# Redesigning a minibinder for an Hpt domain protein

The target is an Hpt domain-containing protein from Pelagovum pacificum.

Target sequence: MRPMTPDPTPTFDARDVPSTITPSEPSEYDRGVIRQLWLDHGDTGAERQICRTITALEGALAGADRAIADGRLAEVSTYARQISRLGASIGFRSVARIAPMVEETAIRRDPAAVASTLARLTRHCDRSIYEIWDISGT

Starting binder: MSDFDLTSKDFKELVKAIKYTAKANKLGVDPEKIREAAEQVVKLAKKIGYSDESINLFLENLYF

The predicted pose of the binder on its target:
């Protein structure tokens, strides 16, 4: 790998794509929401609810990705709202925080901002889905 | 950014470059190839007329 020296200024030059950009913060969780799921539904019920919600999240993300490809930015806004609600319901705090950012870019009708912000949201969804079983303490 | 032509070929190319970079980053391909893809995003975004601030946001969203 050829070394690149990132420019520490707040703007990227076209030639200064950083190779050492600090990784994004870990996904954040609302442990109170997660605990309440177990209190409300028991072990099996909580797991079932989380799995159903994950399936819905994945469907909404796929829908948003198709909508961007077709230029249907109003639909992206609708999917982003759905993703925010779903994420919040199972304690995916980062997902619930970032999904409104996708909605805002879609309302502005900025397709590049939508695409890049959806990529961030997708990464947090993927990470949260992967990690939830470790943080649930079951 | 209100004067962008959202249906233009250049916008479609930029969106494709962003999606490719995000997928390559997720799959963990060669870091040099990921960097080259992100440089293409910057190049296309500058060609369209995005500000440096917007381009920085695109890159932050793709890397973080």
């Amino acid at each position: 790998m050829r070394p690149m020296t990132p420019d520490p200024t707040p703007t990227f030059d076209a030639r200064d794509v950083p190779s050492t950009i600090t990784p994004s913060e870990p996904s954040e969780y609302d442990r109170g929401v997660i605990r309440q799921l177990w209190l409300d539904h028991g072990d099996t019920g909580a797991e079932r609810q989380i799995c159903r919600t994950i399936t819905a999240l994945e469907g909404a993300l796929a829908g948003a990705d198709r909508a961007i490809a077709d230029g249907r930015l109003a639909e992206v806004s609708t999917y982003a709202r759905q993703i925010s609600r779903l994420g919040a319901s199972i304690g995916f705090r980062s997902v619930a925080r970032i999904a409104p950012m996708v909605e805002e870019t879609a309302i502005r009708r900025d397709p590049a901002a939508v695409a890049s912000t959806l990529a961030r949201l997708t990464r947090h969804c993927d990470r949260s889905i992967y990690e939830i079983w470790d943080i649930s303490g079951t | 950014m209100s004067d962008f032509d959202l249906t233009s070929k250049d916008f479609k190319e930029l969106v494709k470059a962003i999606k490719y970079t995000a997928k390559a980053n997720k799959l963990g391909v060669d870091p040099e190839k990921i960097r080259e893809a992100a440089e293409q995003v910057v190049k296309l975004a500058k060609k369209i007329g995005y500000s440096d601030e917007s381009i920085n946001l695109f890159l932050e969203n793709l890397y973080f």

All structures and effects described here come from computation, not from experiment.

## Design 1

Q: Binder I18, in helix 1, rests against target A112, A115 and S116, while P31 in helix 2 makes no lasting contact. What does I18V+P31L do?

A: It is expected to hurt badly, and the binder can no longer be placed reliably. Valine may leave a gap over those small target residues, but either replacement could be responsible.

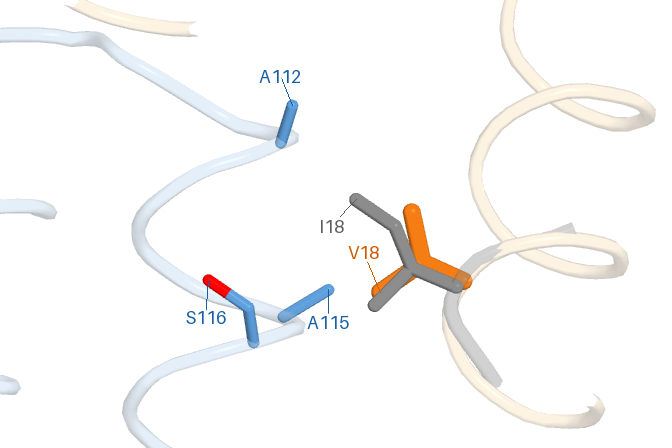
I18V beside target A112, A115 and S116, with the old side chain gray, the new one orange and the target's residues blue. Here and below, any dashes link polar atoms that lie close in one sampled model; the text goes by what most predictions agree on, which may be fewer bonds.

## Design 2

Q: Binder E39 in helix 2 touches target V17, and D52 in helix 3 touches target T11. How does E39M+D52K fare?

A: The predicted effect is negative, with no dependable binding geometry. Removing two negative charges and adding a positive one may be unfavorable, though the replacements cannot be judged separately.

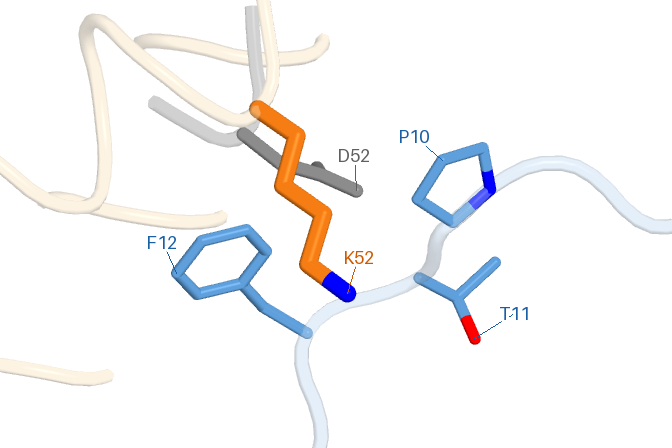
D52K near target P10, T11 and F12.

## Design 3

Q: Neither I55 nor E60, both in the binder's helix 3, touches the target consistently. Does I55A+E60I matter?

A: It is expected to hurt, leaving the binder's position uncertain. Contacts don't explain this; trimming I55 might loosen the binder's own fold.

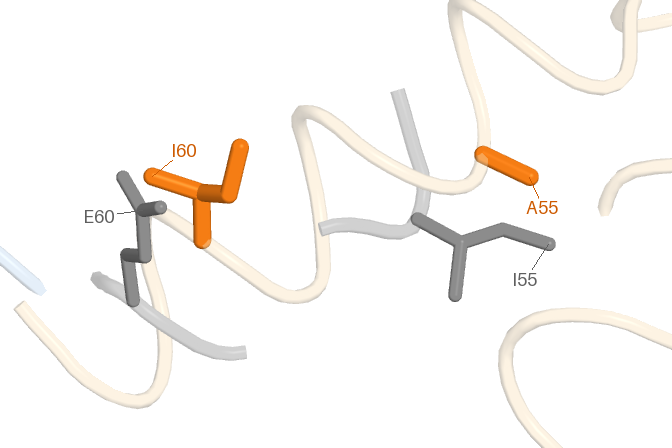
I55A+E60I, with no target residue close enough to draw.

## Design 4

Q: Binder L6, in a loop, leans on target P111. N61 in helix 3 hydrogen-bonds to target S116 and T117, touches R120 and forms a backbone hydrogen bond with R123. What about L6F+N61K?

A: The predicted effect is strongly negative, and no trustworthy complex emerges. Lysine probably cannot reproduce asparagine's short-range hydrogen bonds and brings positive charge near R120. The bulkier F6 may also contribute.

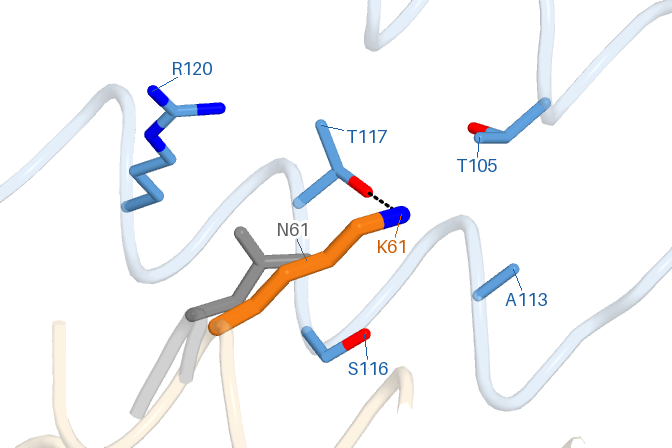
N61K among target A113, S116, T117 and R120.

## Design 5

Q: Binder A22, in helix 1, just grazes target A119. What happens with A22G?

A: This is expected to hurt. G22 brushes A119 and R123, while binder V15 loses target P111 and binder N61 loses target R120. Glycine tends to destabilize helices, which could account for these more distant changes.

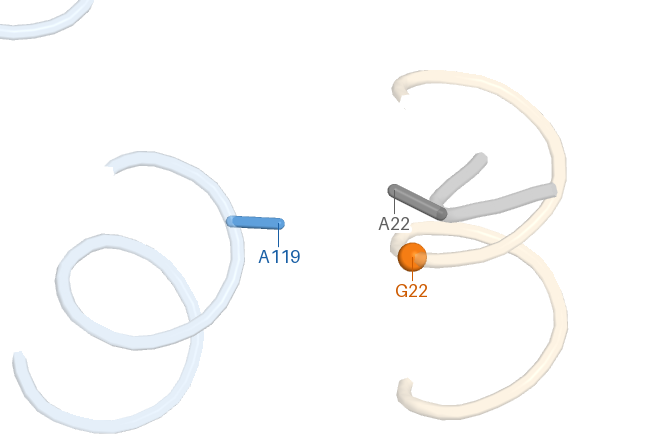
A22G next to target A119.

## Design 6

Q: Binder K19 in helix 1 forms a salt bridge with target D65, and R35 in helix 2 lies against target V17 and S19. How does K19Y+R35N do?

A: A large negative effect is predicted, without a clear binding arrangement. Uncharged tyrosine cannot keep the salt bridge, a plausible cause, although R35N comes with it.

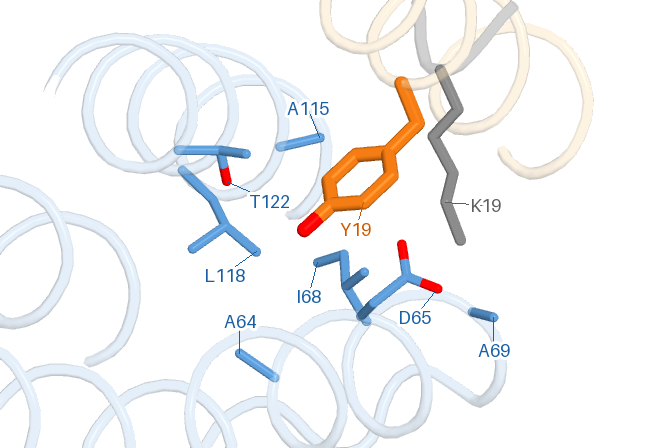
K19Y near target D65, I68 and A69.

## Design 7

Q: The binder's loop residue Y50 hydrogen-bonds to target D110 and touches A112; L59 in helix 3 meets target F12. What follows from Y50L+L59I?

A: The pair is expected to hurt considerably, and the binder's placement becomes unreliable. Leucine has no hydroxyl to offer D110, and isoleucine, branching closer to the backbone, may fit F12 less well.

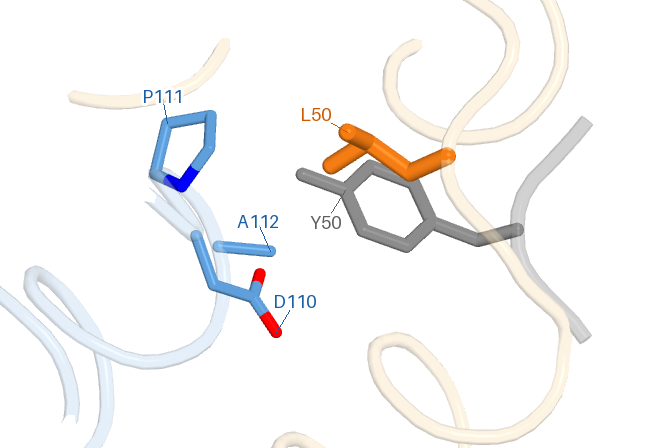
Y50L beside target D110, P111 and A112.

## Design 8

Q: Binder R35 contacts target V17 and S19. What does reversing its charge with R35E do?

A: The predicted effect is neutral, so the starting binder remains the best design so far. E35 keeps V17 but not S19, and binder L62 gains a backbone hydrogen bond with target R123. A positive charge seems unnecessary here.

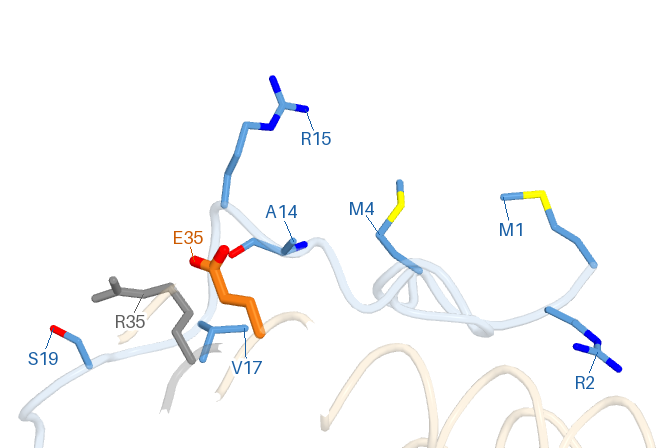
R35E near target R15, V17 and S19.

## Design 9

Q: Binder K46 in helix 2 only skims target D13, whereas F58 in helix 3 sits against target A112, A113 and S116. How does K46V+F58Y turn out?

A: The predicted effect is heavily negative, with no convincing fit. Tyrosine's hydroxyl may crowd that patch, but valine also favors helices less than lysine does, so this pair cannot settle the cause.

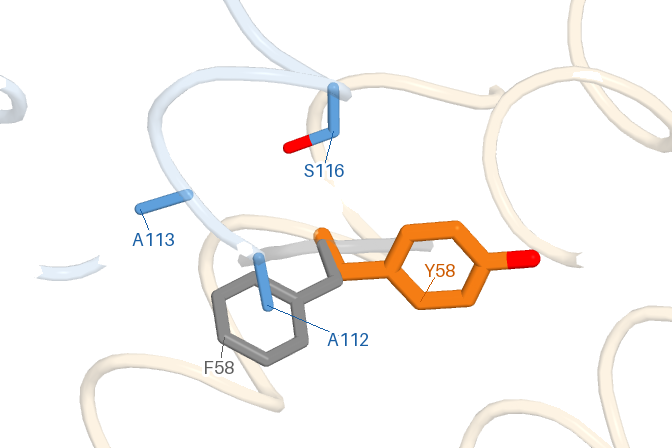
F58Y against target A112, A113 and S116.

## Design 10

Q: Binder E39 touches target V17, and N61 hydrogen-bonds to target S116 and T117. What comes of E39I+N61R?

A: It is expected to hurt, and the docking is uncertain. Like lysine, arginine may be too long and positive for a site beside target R120. However, both designs replacing E39 also fare worse, so the blame stays open.

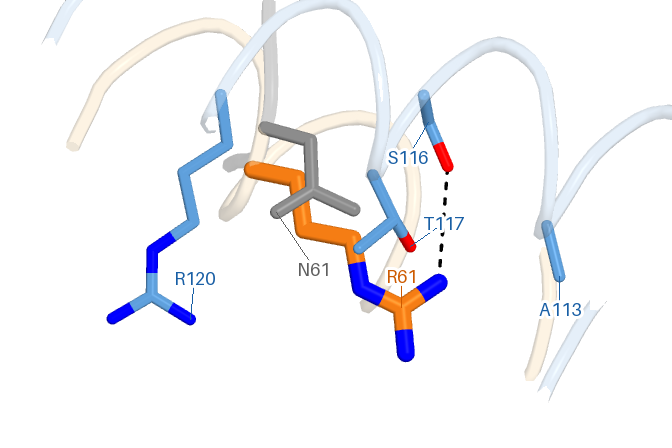
N61R among target A113, S116, T117 and R120.

## Design 11

Q: Binder L14 in helix 1 covers target A112, and L59 contacts target F12. What is the effect of L14A+L59V?

A: The prediction is sharply negative, and the binder finds no well-defined position. Shrinking two hydrophobic side chains likely leaves gaps at the interface or within the binder.

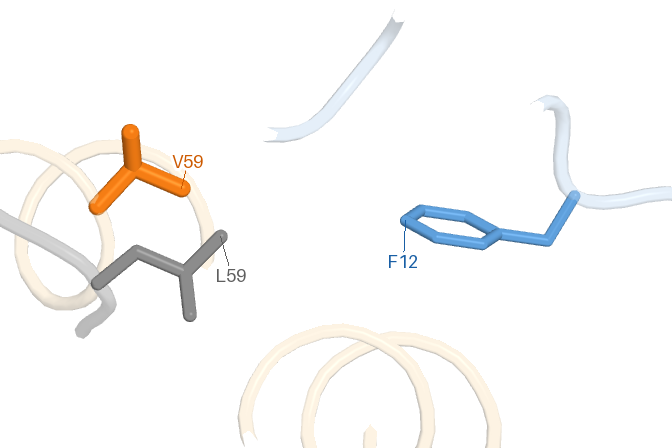
L59V beside target F12.

## Design 12

Q: Binder F58 lies on target A112, A113 and S116. What does F58Y do alone?

A: One added hydroxyl is expected to hurt severely, leaving no credible complex. This tight, mostly nonpolar patch probably lacks room or a good partner for it. F58Y could therefore explain design 9 by itself.

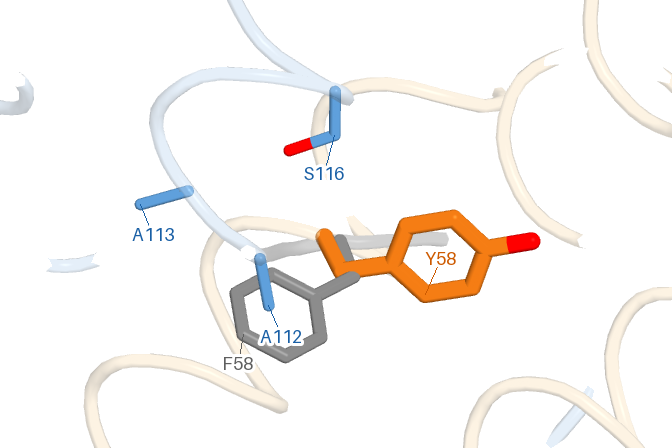
F58Y with target A112, A113 and S116.

## Design 13

Q: Binder L14 touches target A112, and R35 touches target V17 and S19. How about L14Q+R35I?

A: The predicted effect is very negative, with the binding mode unresolved. Since position 35 accepts glutamate, suspicion falls on losing the hydrophobic L14, as in design 11, though neither design isolates that change.

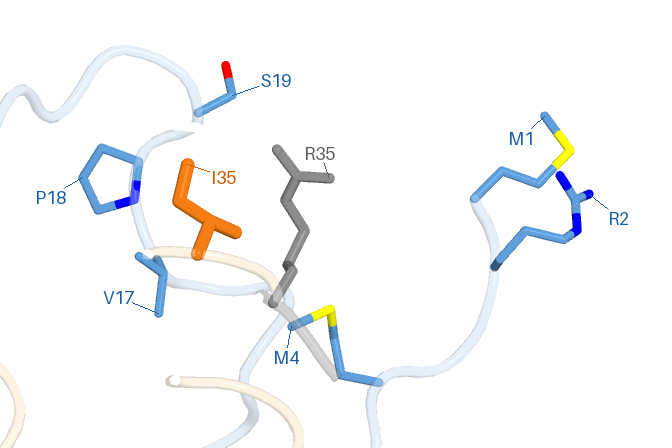
R35I near target V17, P18 and S19.

## Design 14

Q: Binder V15 in helix 1 nestles against target P111 and A115, while L62 in helix 3 lightly brushes target A119 and R123. What does V15R+L62F bring?

A: It is expected to hurt greatly, and no reliable placement appears. A long, charged arginine probably suits valine's nonpolar niche poorly, and the larger F62 may add crowding.

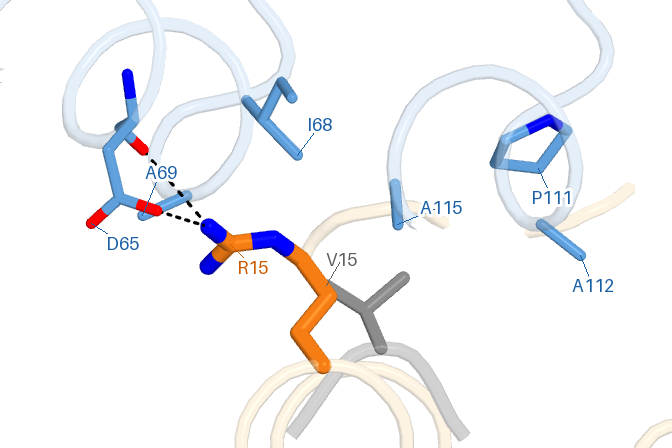
V15R among target I68, P111, A112 and A115.

## Design 15

Q: Binder F11, in helix 1, rests on target P111. What happens with F11V?

A: This is expected to help greatly, and it becomes the best design so far. V11 still touches P111, while binder Y63 loses its contact with target V17. The contacts don't explain the gain; perhaps a smaller side chain lets helix 1 settle more comfortably.

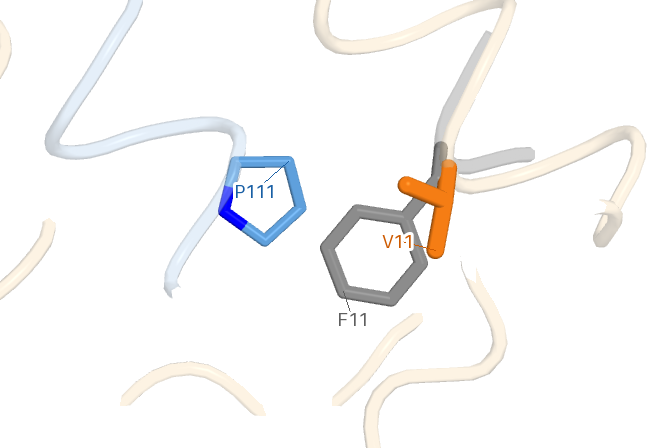
F11V beside target P111.

## Design 16

Q: With V11 in place, binder K19 pairs with target D65, and P31 only grazes target S19 and T20. How does K19R+P31T compare?

A: The predicted effect is positive, and both replacements join the best design so far. R19 keeps the salt bridge and also reaches target A69, while T31 settles against S19. Arginine's broader charged tip and threonine's firmer contact could each contribute.

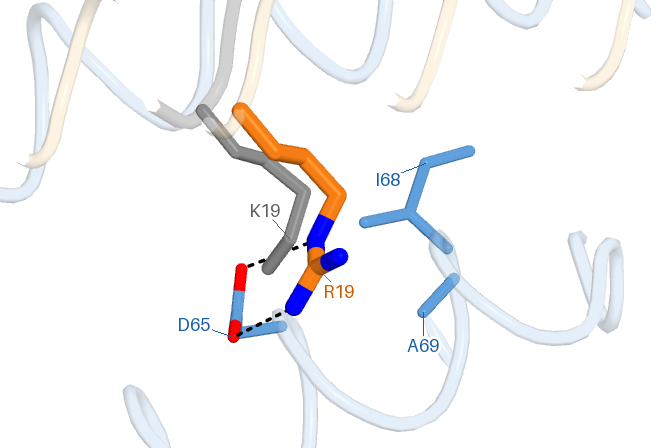
K19R near target D65, I68 and A69.

## Design 17

Q: Binder T31 touches target S19. N56, in helix 3, now hydrogen-bonds to the backbone of target P10 and F12 and lies against T11 and F12. What does T31L+N56I change?

A: The predicted effect is about neutral, and neither replacement is kept. L31 touches both S19 and T20, while I56 retains only the contact with F12. Extra packing may offset the lost hydrogen bonds. Leucine being tolerated at 31 here also hints that I18V was the problem in design 1.

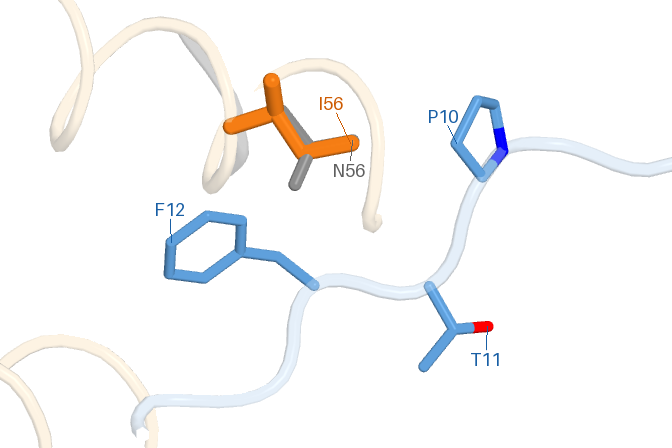
N56I beside target P10, T11 and F12.

## What this target wants

The best design overall is design 16, carrying F11V+K19R+P31T. It is predicted to be far better than the start, with a confidently modelled interface.

Final binder: MSDFDLTSKDVKELVKAIRYTAKANKLGVDTEKIREAAEQVVKLAKKIGYSDESINLFLENLYF

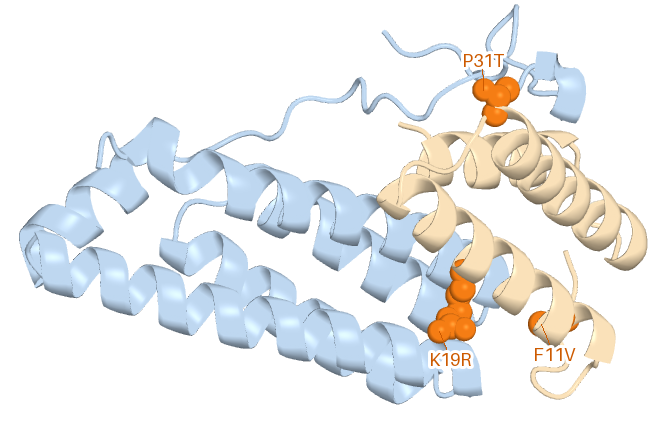
The final complex, with the target pale blue, the binder pale orange and the side chains that differ from the start as orange spheres.

The predictions favor a closely fitted hydrophobic surface over the target's P111 to S116 stretch, supplied by binder L6, V11, L14, V15, I18 and F58. Single replacements give the clearest lessons: valine over phenylalanine at 11, phenylalanine over tyrosine at 58, and alanine over glycine at 22.

Around that center, they favor positive side chains facing target acids, with binder R19 and K23 at D65 and K26 at D126. Binder Y50 offers a hydroxyl to target D110, N61 offers a compact polar group to target T117, and the backbone at the binder's C-terminus hydrogen-bonds with target R123. Binder L59 covers target F12, while positions 31, 35 and 56 appear more forgiving.

The paired replacements suggest, less firmly, avoiding smaller or polar side chains at 14, shrinking 18 or 59, a bulky charge at 15, long positive residues at 61, and losing either the charge at 19 or the hydroxyl at 50.